Interviewer: The target is an autophagy-related protein from the nematode Steinernema, and the chain here may be only one domain of it. The binder is a nanobody. Both chains are numbered sequentially from their first residue, so the nanobody numbers follow no antibody scheme.
Target sequence: MLGPYPKRAMYKKSFQESRNFADRRVQFQRVQQSNPDKVPVIIERYAGETALPEMDSCQFLVHADTTLSQLIYLVRVRLQLTPSQALMLYVNNAMVSSSTTIRRVQRDFANEDGFVYITYASQSAFG
Starting nanobody: QVQLQESGGGLVQAGGSLRLSCAASGRTYIILAMGWFRQAPGKEREFVTAINVISGDTNYADSVKGRFTISRDNAKNTAYLQMNSLKPEDTAVYYCAGSKRERFNSASEVDYWGQGTQVTVSS

Backbone model:
């Protein structure tokens, strides 16, 4: 297991912080147009997280009928988590039912730039 | 656990088409890839095709590229194998495979197997 590194010893820019709105909008439009049955999703570690590692990439192209349960499992696999390690996903800083499809998430929670933003953490965050 | 149930096998003439289905039930959210292997009499079970259930990415054995197409209905947790331009050498028992890995192309990477369905291609 990767141990925690120092608490936010270095501030890392998120996908939104590293790209202006116009660029994100253009990127979303290109990806969505080429992939009508999928949803572009940004999955990033909660900024206050100390126990979980970052993933290699934050950009995902997810089949629209994928559930949040499946995304949770994918993230666990990507992070190589053991069954005892906790993982929570938040959509726009709120928990959403794990049976919800990403199509429904896009419809109800997509950012103005078009992307769905999901944050993962090992403990309760945002509330 | 996960259960896989194949259907759609049968007898078909060379040049014909057949569509196999594999429905997954149980803890299906842990399945990240689905696909098929096949086993002809006296031969080892061989990889045919797989699809990543999250990304939709596919891979195919060289012997079936251009003739077979895998697809998935994620709402039904069901994978489909459309087999066109069938040849006698496609005759085999076809096994649905499911994996906790994001992709597979060998039997050692498969976590769940179906019971198998016979496909027979007559000349």
């Amino acid at each position: 297991m990767l141990g925690p590194y120092p608490k936010r010893a270095m501030y890392k820019k998120s996908f939104q912080e590293s790209r202006n709105f116009a660029d994100r909008r253009v990127q979303f439009q290109r990806v969505q147009q080429s992939n009508p049955d999928k949803v572009p999703v940004i999955i990033e570690r909660y900024a206050g997280e100390t126990a979980l590692p970052e993933m290699d990439s934050c950009q995902f192209l997810v089949h629209a009928d994928t559930t949040l349960s499946q995304l949770i499992y994918l993230v666990r696999v990507r992070l190589q988590l053991t069954p005892s390690q906790a993982l929570m996903l938040y959509v726009n800083n709120a928990m959403v039912s794990s049976s919800t499809t990403i199509r429904r998430v896009q419809r109800d929670f997509a950012n103005e730039d078009g992307f769905v933003y999901i944050t993962y953490a090992s403990q309760s965050a945002f509330g | 656990q996960v259960q896989l149930q194949e259907s759609g096998g049968g007898l078909v003439q060379a040049g014909g088409s057949l569509r196999l289905s594999c429905a997954a039930s149980g803890r299906t959210y842990i399945i990240l890839a689905m696909g098929w292997f096949r086993q002809a009499p006296g031969k080892e079970r061989e990889f045919v095709t797989a699809i990543n259930v999250i990304s939709g990415d596919t891979n195919y054995a060289d012997s079936v590229k251009g003739r077979f197409t895998i697809s998935r209905d994620n709402a039904k947790n069901t994978a489909y194998l459309q087999m066109n331009s069938l040849k006698p050498e496609d005759t085999a028992v076809y096994y649905c495979a499911g994996s906790k890995r994001e992709r597979f192309n060998s039997a050692s990477e498969v976590d769940y197997w179906g019971q198998g369905t016979q496909v027979t291609v007559s000349s």
Where on the target does the nanobody sit?

Designer: On a face built from a helix, Ser69 to Arg78, beside strand residues Lys38 and Leu61 to His63, with a loop around Asp65 to Thr67. It mixes greasy patches, such as Leu74 and Val77, with charged residues, such as Lys38 and Arg78. The complexes are modelled and the binding verdicts are drawn from those models; nothing here is measured.

Interviewer: The starting nanobody is the first reference. One design carries p.Ser55Ala + p.Glu102Ile. In the reference, the backbone of Ser55 in CDR2 hydrogen-bonds to target Lys38, while Glu102 in CDR3 lies against target Leu74 and Arg78 and forms a salt bridge with Arg78. Does the binder bind the target better with both changes?

Designer: No, far worse, by prediction, so the reference stays. The model finds no reliable placement for either new residue. Isoleucine has no charge to pair with Arg78, which probably hurts, but the two changes come together and their shares can't be separated.

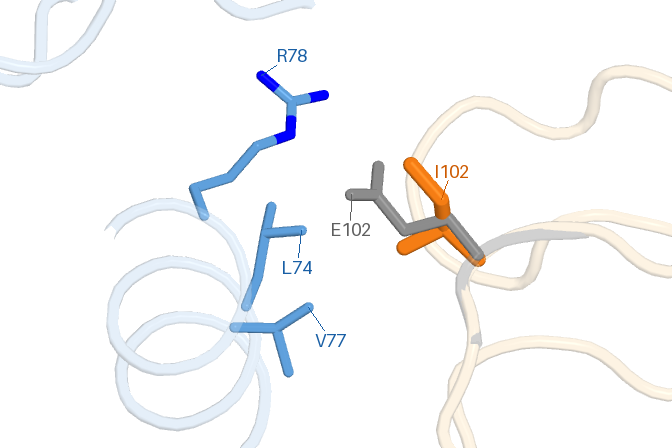
Close-up of p.Glu102Ile laid onto the earlier design's pose, with the old side chain in gray, the new one in orange and target residues Leu74, Val77 and Arg78 in blue. Dashes in these pictures mark polar contacts in a single prediction; the text follows the consensus of the predictions, so the two can differ.

Interviewer: Next is p.Ile30Gly, in CDR1. Ile30 rests against target Tyr73. How would binding shift if the binder took on this change?

Designer: It would probably weaken greatly, so the reference is kept. The predicted pose is no longer dependable. Glycine has no side chain to cover Tyr73, which is the likely reason.

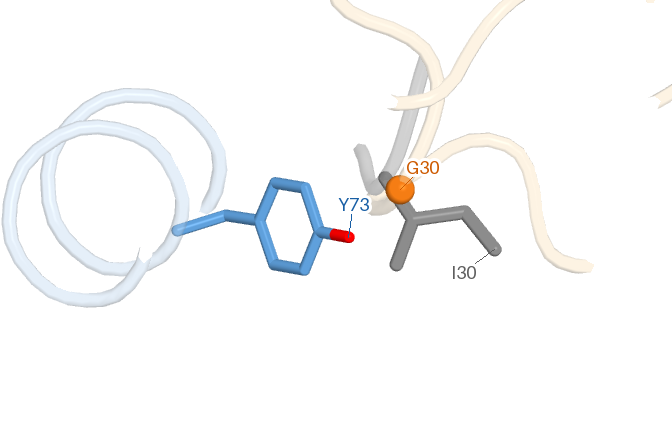
Close-up of p.Ile30Gly laid onto the earlier design's pose, with target residue Tyr73.

Interviewer: Two positions along, Leu32 nestles against target Tyr73, Leu74 and Val77. Should p.Leu32Asp be avoided?

Designer: Yes, predicted binding drops sharply, and the reference is unchanged. Asp32 gets no trustworthy position in the model. It probably suffers from putting a negative charge where the target offers mostly nonpolar surface.

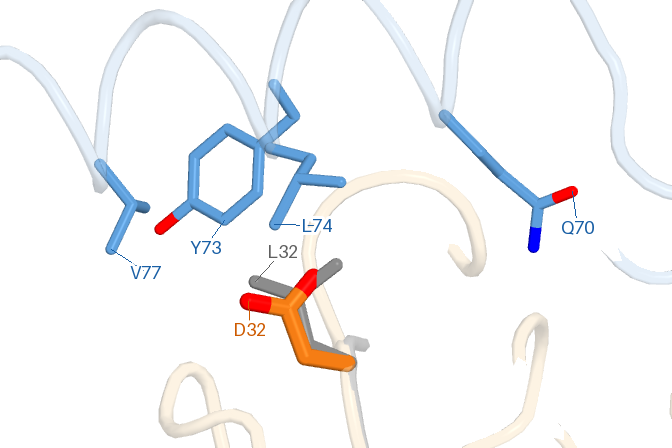
Close-up of p.Leu32Asp laid onto the earlier design's pose, with target residues Gln70, Tyr73, Leu74 and Val77.

Interviewer: Tyr29, also in CDR1, covers target Ser69 and Gln70. Does p.Tyr29Arg leave binding unchanged?

Designer: No, it is predicted to go down a long way, and the reference holds. The arginine's contacts can't be read with confidence. Its charge may suit this spot poorly, but that is a tentative reading.

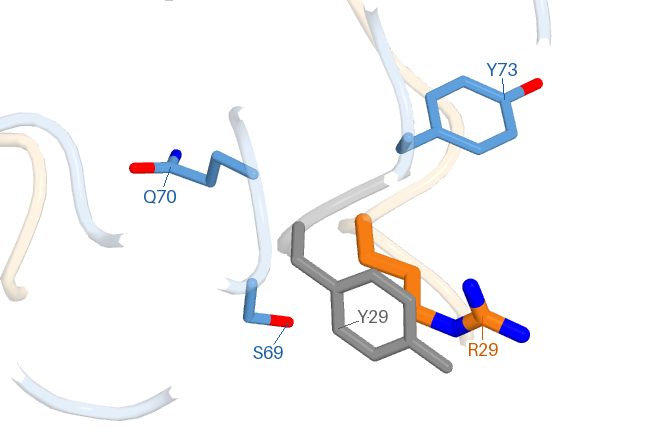
Close-up of p.Tyr29Arg, with target residues Ser69, Gln70 and Tyr73.

Interviewer: Now CDR2, and p.Gly56Tyr. Gly56 makes only slight contact with target His63. Does the binder bind better with this change?

Designer: Yes, better, according to the model, and this design becomes the reference. Tyr56 now lies against His63, and its large aromatic side chain plausibly helps by covering what glycine can't. Other contacts shift too. The backbone of binder Ile54 gains a hydrogen bond to target Thr66, binder Asp57 forms a salt bridge with Lys38, and the side chain of binder Asn74 bonds to the backbone of Asp65. In exchange, Tyr29 loses its packing against Ser69, and Lys100 its packing against Tyr73.

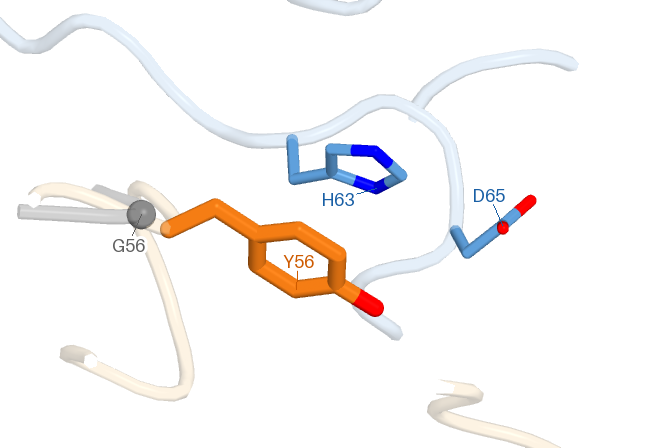
Close-up of p.Gly56Tyr, with target residues His63 and Asp65.

Interviewer: Met34 sits in CDR1 but has no lasting contact with the target. How would binding shift with p.Met34Glu?

Designer: It would probably not shift, so the reference stays put. Glu34 makes no lasting contact either, which fits a neutral prediction.

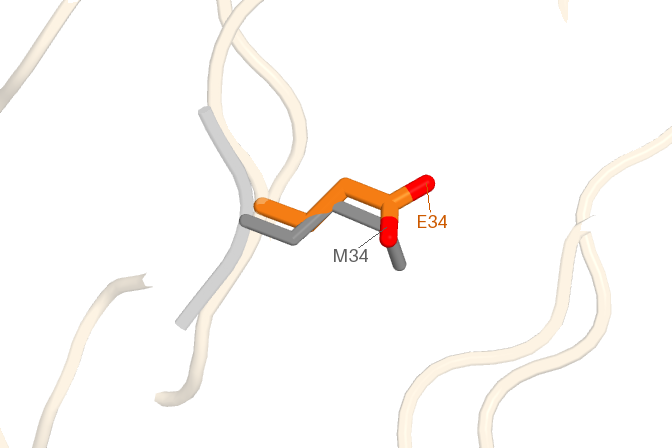
Close-up of p.Met34Glu, with no target residue near enough to be drawn.

Interviewer: The next design pairs p.Tyr29Thr + p.Ser55Thr. In the current reference Tyr29 only grazes target Tyr73, and the Ser55 backbone still bonds to Lys38. Should this pair be avoided?

Designer: Yes, binding is predicted to drop, though less severely than with p.Tyr29Arg, and the reference is retained. Thr55 keeps the backbone bond to Lys38, and Thr29 makes light contact with Ser69 and Tyr73. Those contacts don't explain the loss, and the pair doesn't show which change causes it.

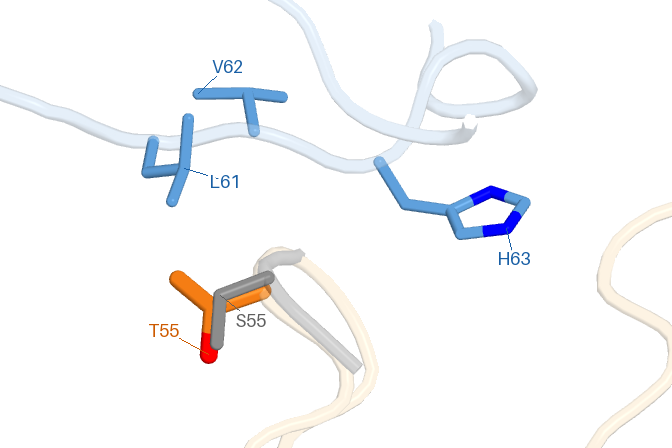
Close-up of p.Ser55Thr, with target residues Leu61, Val62 and His63.

Interviewer: Another pair: p.Ile31Leu + p.Val53Leu. Ile31, in CDR1, has no steady contact with the target. Val53, in CDR2, lightly meets Thr66 and Gln70. Does the pair leave binding unchanged?

Designer: No, predicted binding goes up, and this design is the new reference. Yet the listed contacts are the same as before at both positions, so they don't account for the gain. The credit belongs to the pair, not to either leucine alone.

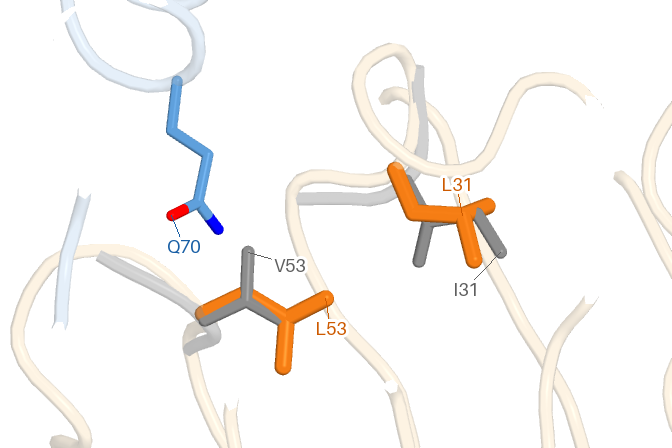
Close-up of p.Val53Leu and p.Ile31Leu, with target residue Gln70.

Interviewer: Back to Leu32, still set against target Tyr73, Leu74 and Val77. Does the binder bind better with p.Leu32Tyr?

Designer: No, far worse, the model suggests, and the reference stands. Tyr32 has no reliably predicted contacts. Tyrosine is bulkier than leucine and carries a polar hydroxyl, so it may simply not fit this greasy spot.

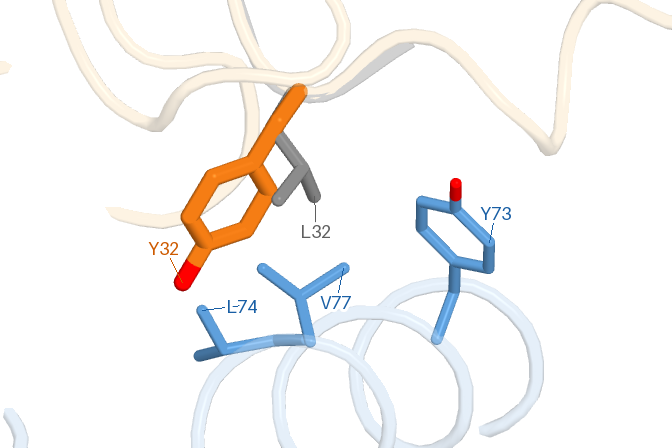
Close-up of p.Leu32Tyr laid onto the earlier design's pose, with target residues Tyr73, Leu74 and Val77.

Interviewer: What about p.Glu102Asp, which keeps the negative charge? Glu102 both packs against target Leu74 and Arg78 and pairs with Arg78. How would binding shift?

Designer: It would likely weaken considerably, so the reference remains. Asp102 still forms the salt bridge with Arg78 but loses the packing against Leu74 and Arg78. Aspartate is shorter, which probably costs it that packing. Charge alone doesn't seem to be enough here.

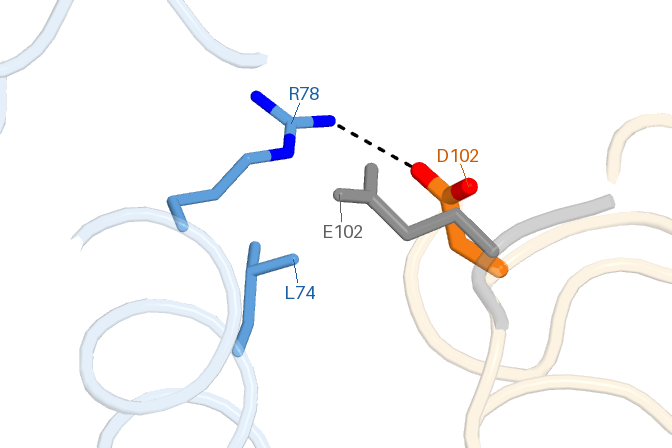
Close-up of p.Glu102Asp, with target residues Leu74 and Arg78.

Interviewer: This design combines p.Tyr56Gly + p.Lys100Asn. Tyr56 covers target His63, while Lys100, in CDR3, lightly meets Tyr73 and Val77. Should the pair be avoided?

Designer: Yes, predicted binding falls steeply, and the reference is not replaced. Gly56 only skims His63, whereas Asn100 keeps the same light contacts as the lysine. Binder Tyr29 regains Ser69, and binder Arg72 picks up packing and a hydrogen bond to His63, but the design still ranks far lower. Losing the aromatic side chain is a plausible cause, although a part played by Asn100 can't be excluded.

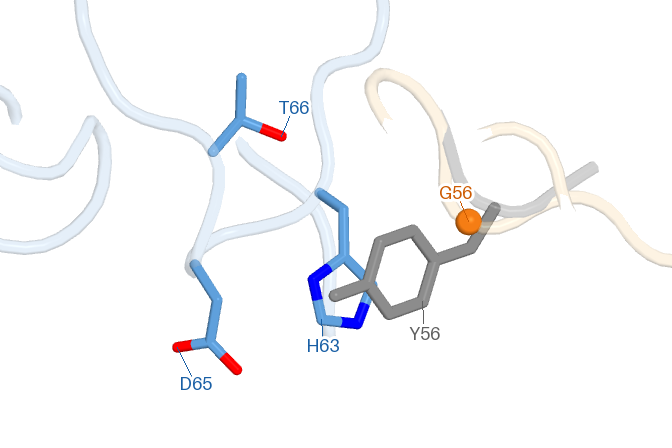
Close-up of p.Tyr56Gly, with target residues His63, Asp65 and Thr66.

Interviewer: Ser55 gets a change of its own, p.Ser55Arg. Its backbone hydrogen-bonds to target Lys38. Does this leave binding unchanged?

Designer: No, it is expected to go down by a wide margin, and the reference carries on. The model can't place Arg55 with confidence. A large, positively charged side chain close to the positive Lys38 is probably unwelcome.

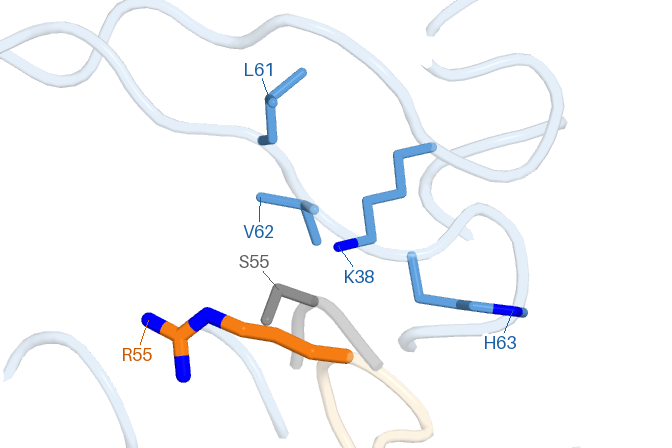
Close-up of p.Ser55Arg, with target residues Lys38, Leu61, Val62 and His63.

Interviewer: Then p.Ile30Leu + p.Leu53Asp. Ile30 sits against target Tyr73, and Leu53 lightly meets Thr66 and Gln70. Does the binder bind better with these?

Designer: No, much worse, in the prediction, so the reference is kept. Leu30 still packs against Tyr73, and Asp53 keeps the same light contacts. The contacts therefore leave the drop unexplained, and the two changes can't be told apart.

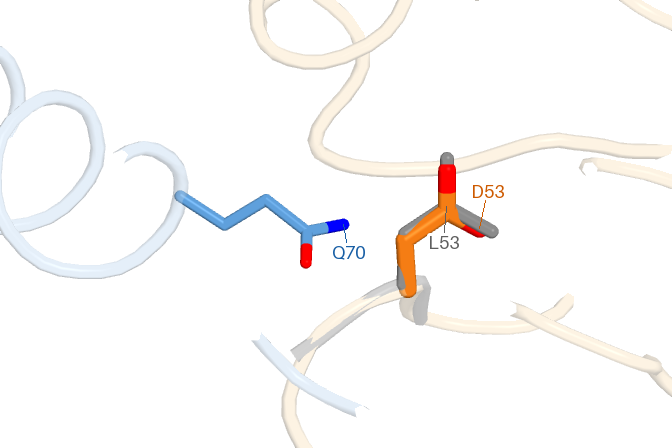
Close-up of p.Leu53Asp, with target residue Gln70.

Interviewer: Tyr29 comes up again, with p.Tyr29Leu. In the reference it makes only slight contact with target Tyr73. How would binding shift?

Designer: It would probably strengthen, and this design takes over as the reference. Leu29 packs against Ser69 and Gln70. A smaller, fully nonpolar side chain may settle there more easily than tyrosine, though that is an inference.

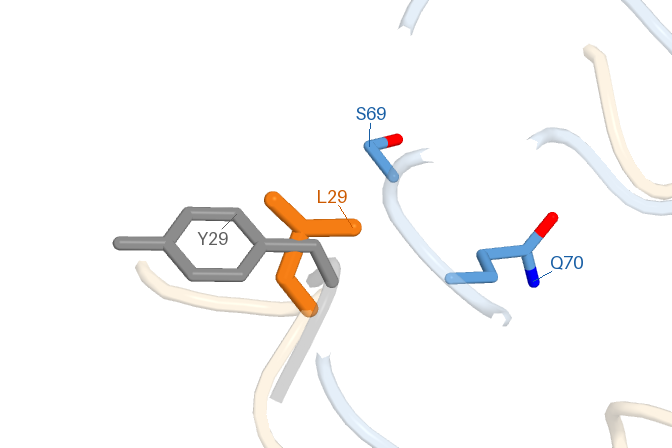
Close-up of p.Tyr29Leu, with target residues Ser69 and Gln70.

Interviewer: And p.Tyr56Gln? Tyr56 lies against target His63. Should this change be avoided?

Designer: Yes, binding is predicted to drop heavily, and the reference stays as it is. No dependable pose emerges for Gln56. Glutamine has no aromatic ring to set against His63, which is the likely weakness.

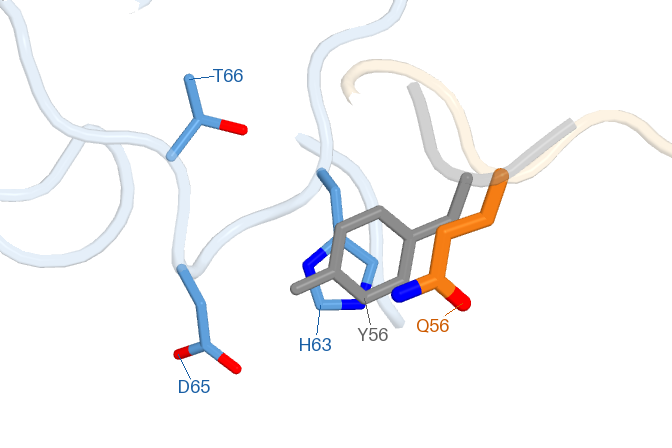
Close-up of p.Tyr56Gln, with target residues His63, Asp65 and Thr66.

Interviewer: Which design stands as the overall best?

Designer: The one with p.Tyr29Leu + p.Ile31Leu + p.Val53Leu + p.Gly56Tyr relative to the start. It is predicted to bind far better than the starting nanobody, through a confidently modelled interface.
Final nanobody: QVQLQESGGGLVQAGGSLRLSCAASGRTLILLAMGWFRQAPGKEREFVTAINLISYDTNYADSVKGRFTISRDNAKNTAYLQMNSLKPEDTAVYYCAGSKRERFNSASEVDYWGQGTQVTVSS

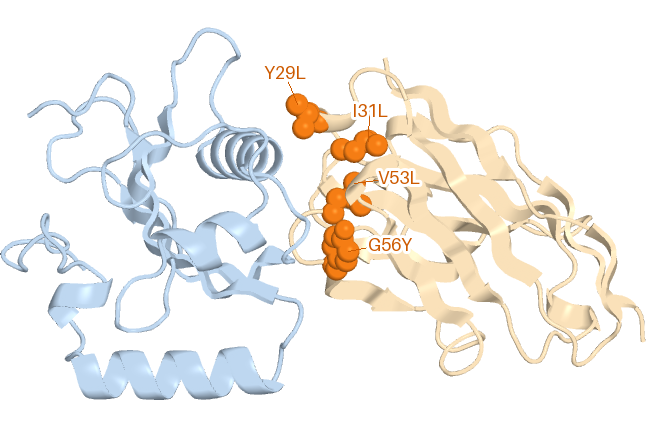
The whole final complex, with the target in pale blue, the binder in pale orange and the side chains that differ from the start as orange spheres.

Interviewer: So what does this target want from a binder?

Designer: The predictions favor nonpolar side chains in CDR1 facing the helix. Leu32 belongs against Tyr73, Leu74 and Val77, where both aspartate and tyrosine fare far worse. Position 30 needs a side chain to cover Tyr73: isoleucine serves and glycine fails, while leucine keeps the contact but is tested only alongside another change. At position 29, leucine over Ser69 and Gln70 is favored over tyrosine, and arginine is best avoided.

In CDR2, position 56 calls for an aromatic residue against His63; glutamine is a poor substitute, and so, it seems, is glycine. Position 55 is best left as a small serine whose backbone bonds to Lys38, and arginine should be kept out. Ile54 is never varied, but it makes many of the modelled contacts, with Val62, His63, Thr66, Gln70 and Leu74, so keeping it is sensible. Leucines at 31 and 53 help as a pair, for reasons the contacts don't show.

In CDR3, position 102 wants glutamate, with both the charge to pair with Arg78 and the length to pack beside it. Asp57 and Asn74 add polar contacts to Lys38, Asp65 and Gln70, though neither is tested by a change. Position 34, away from the target, looks tolerant of the one change tried there.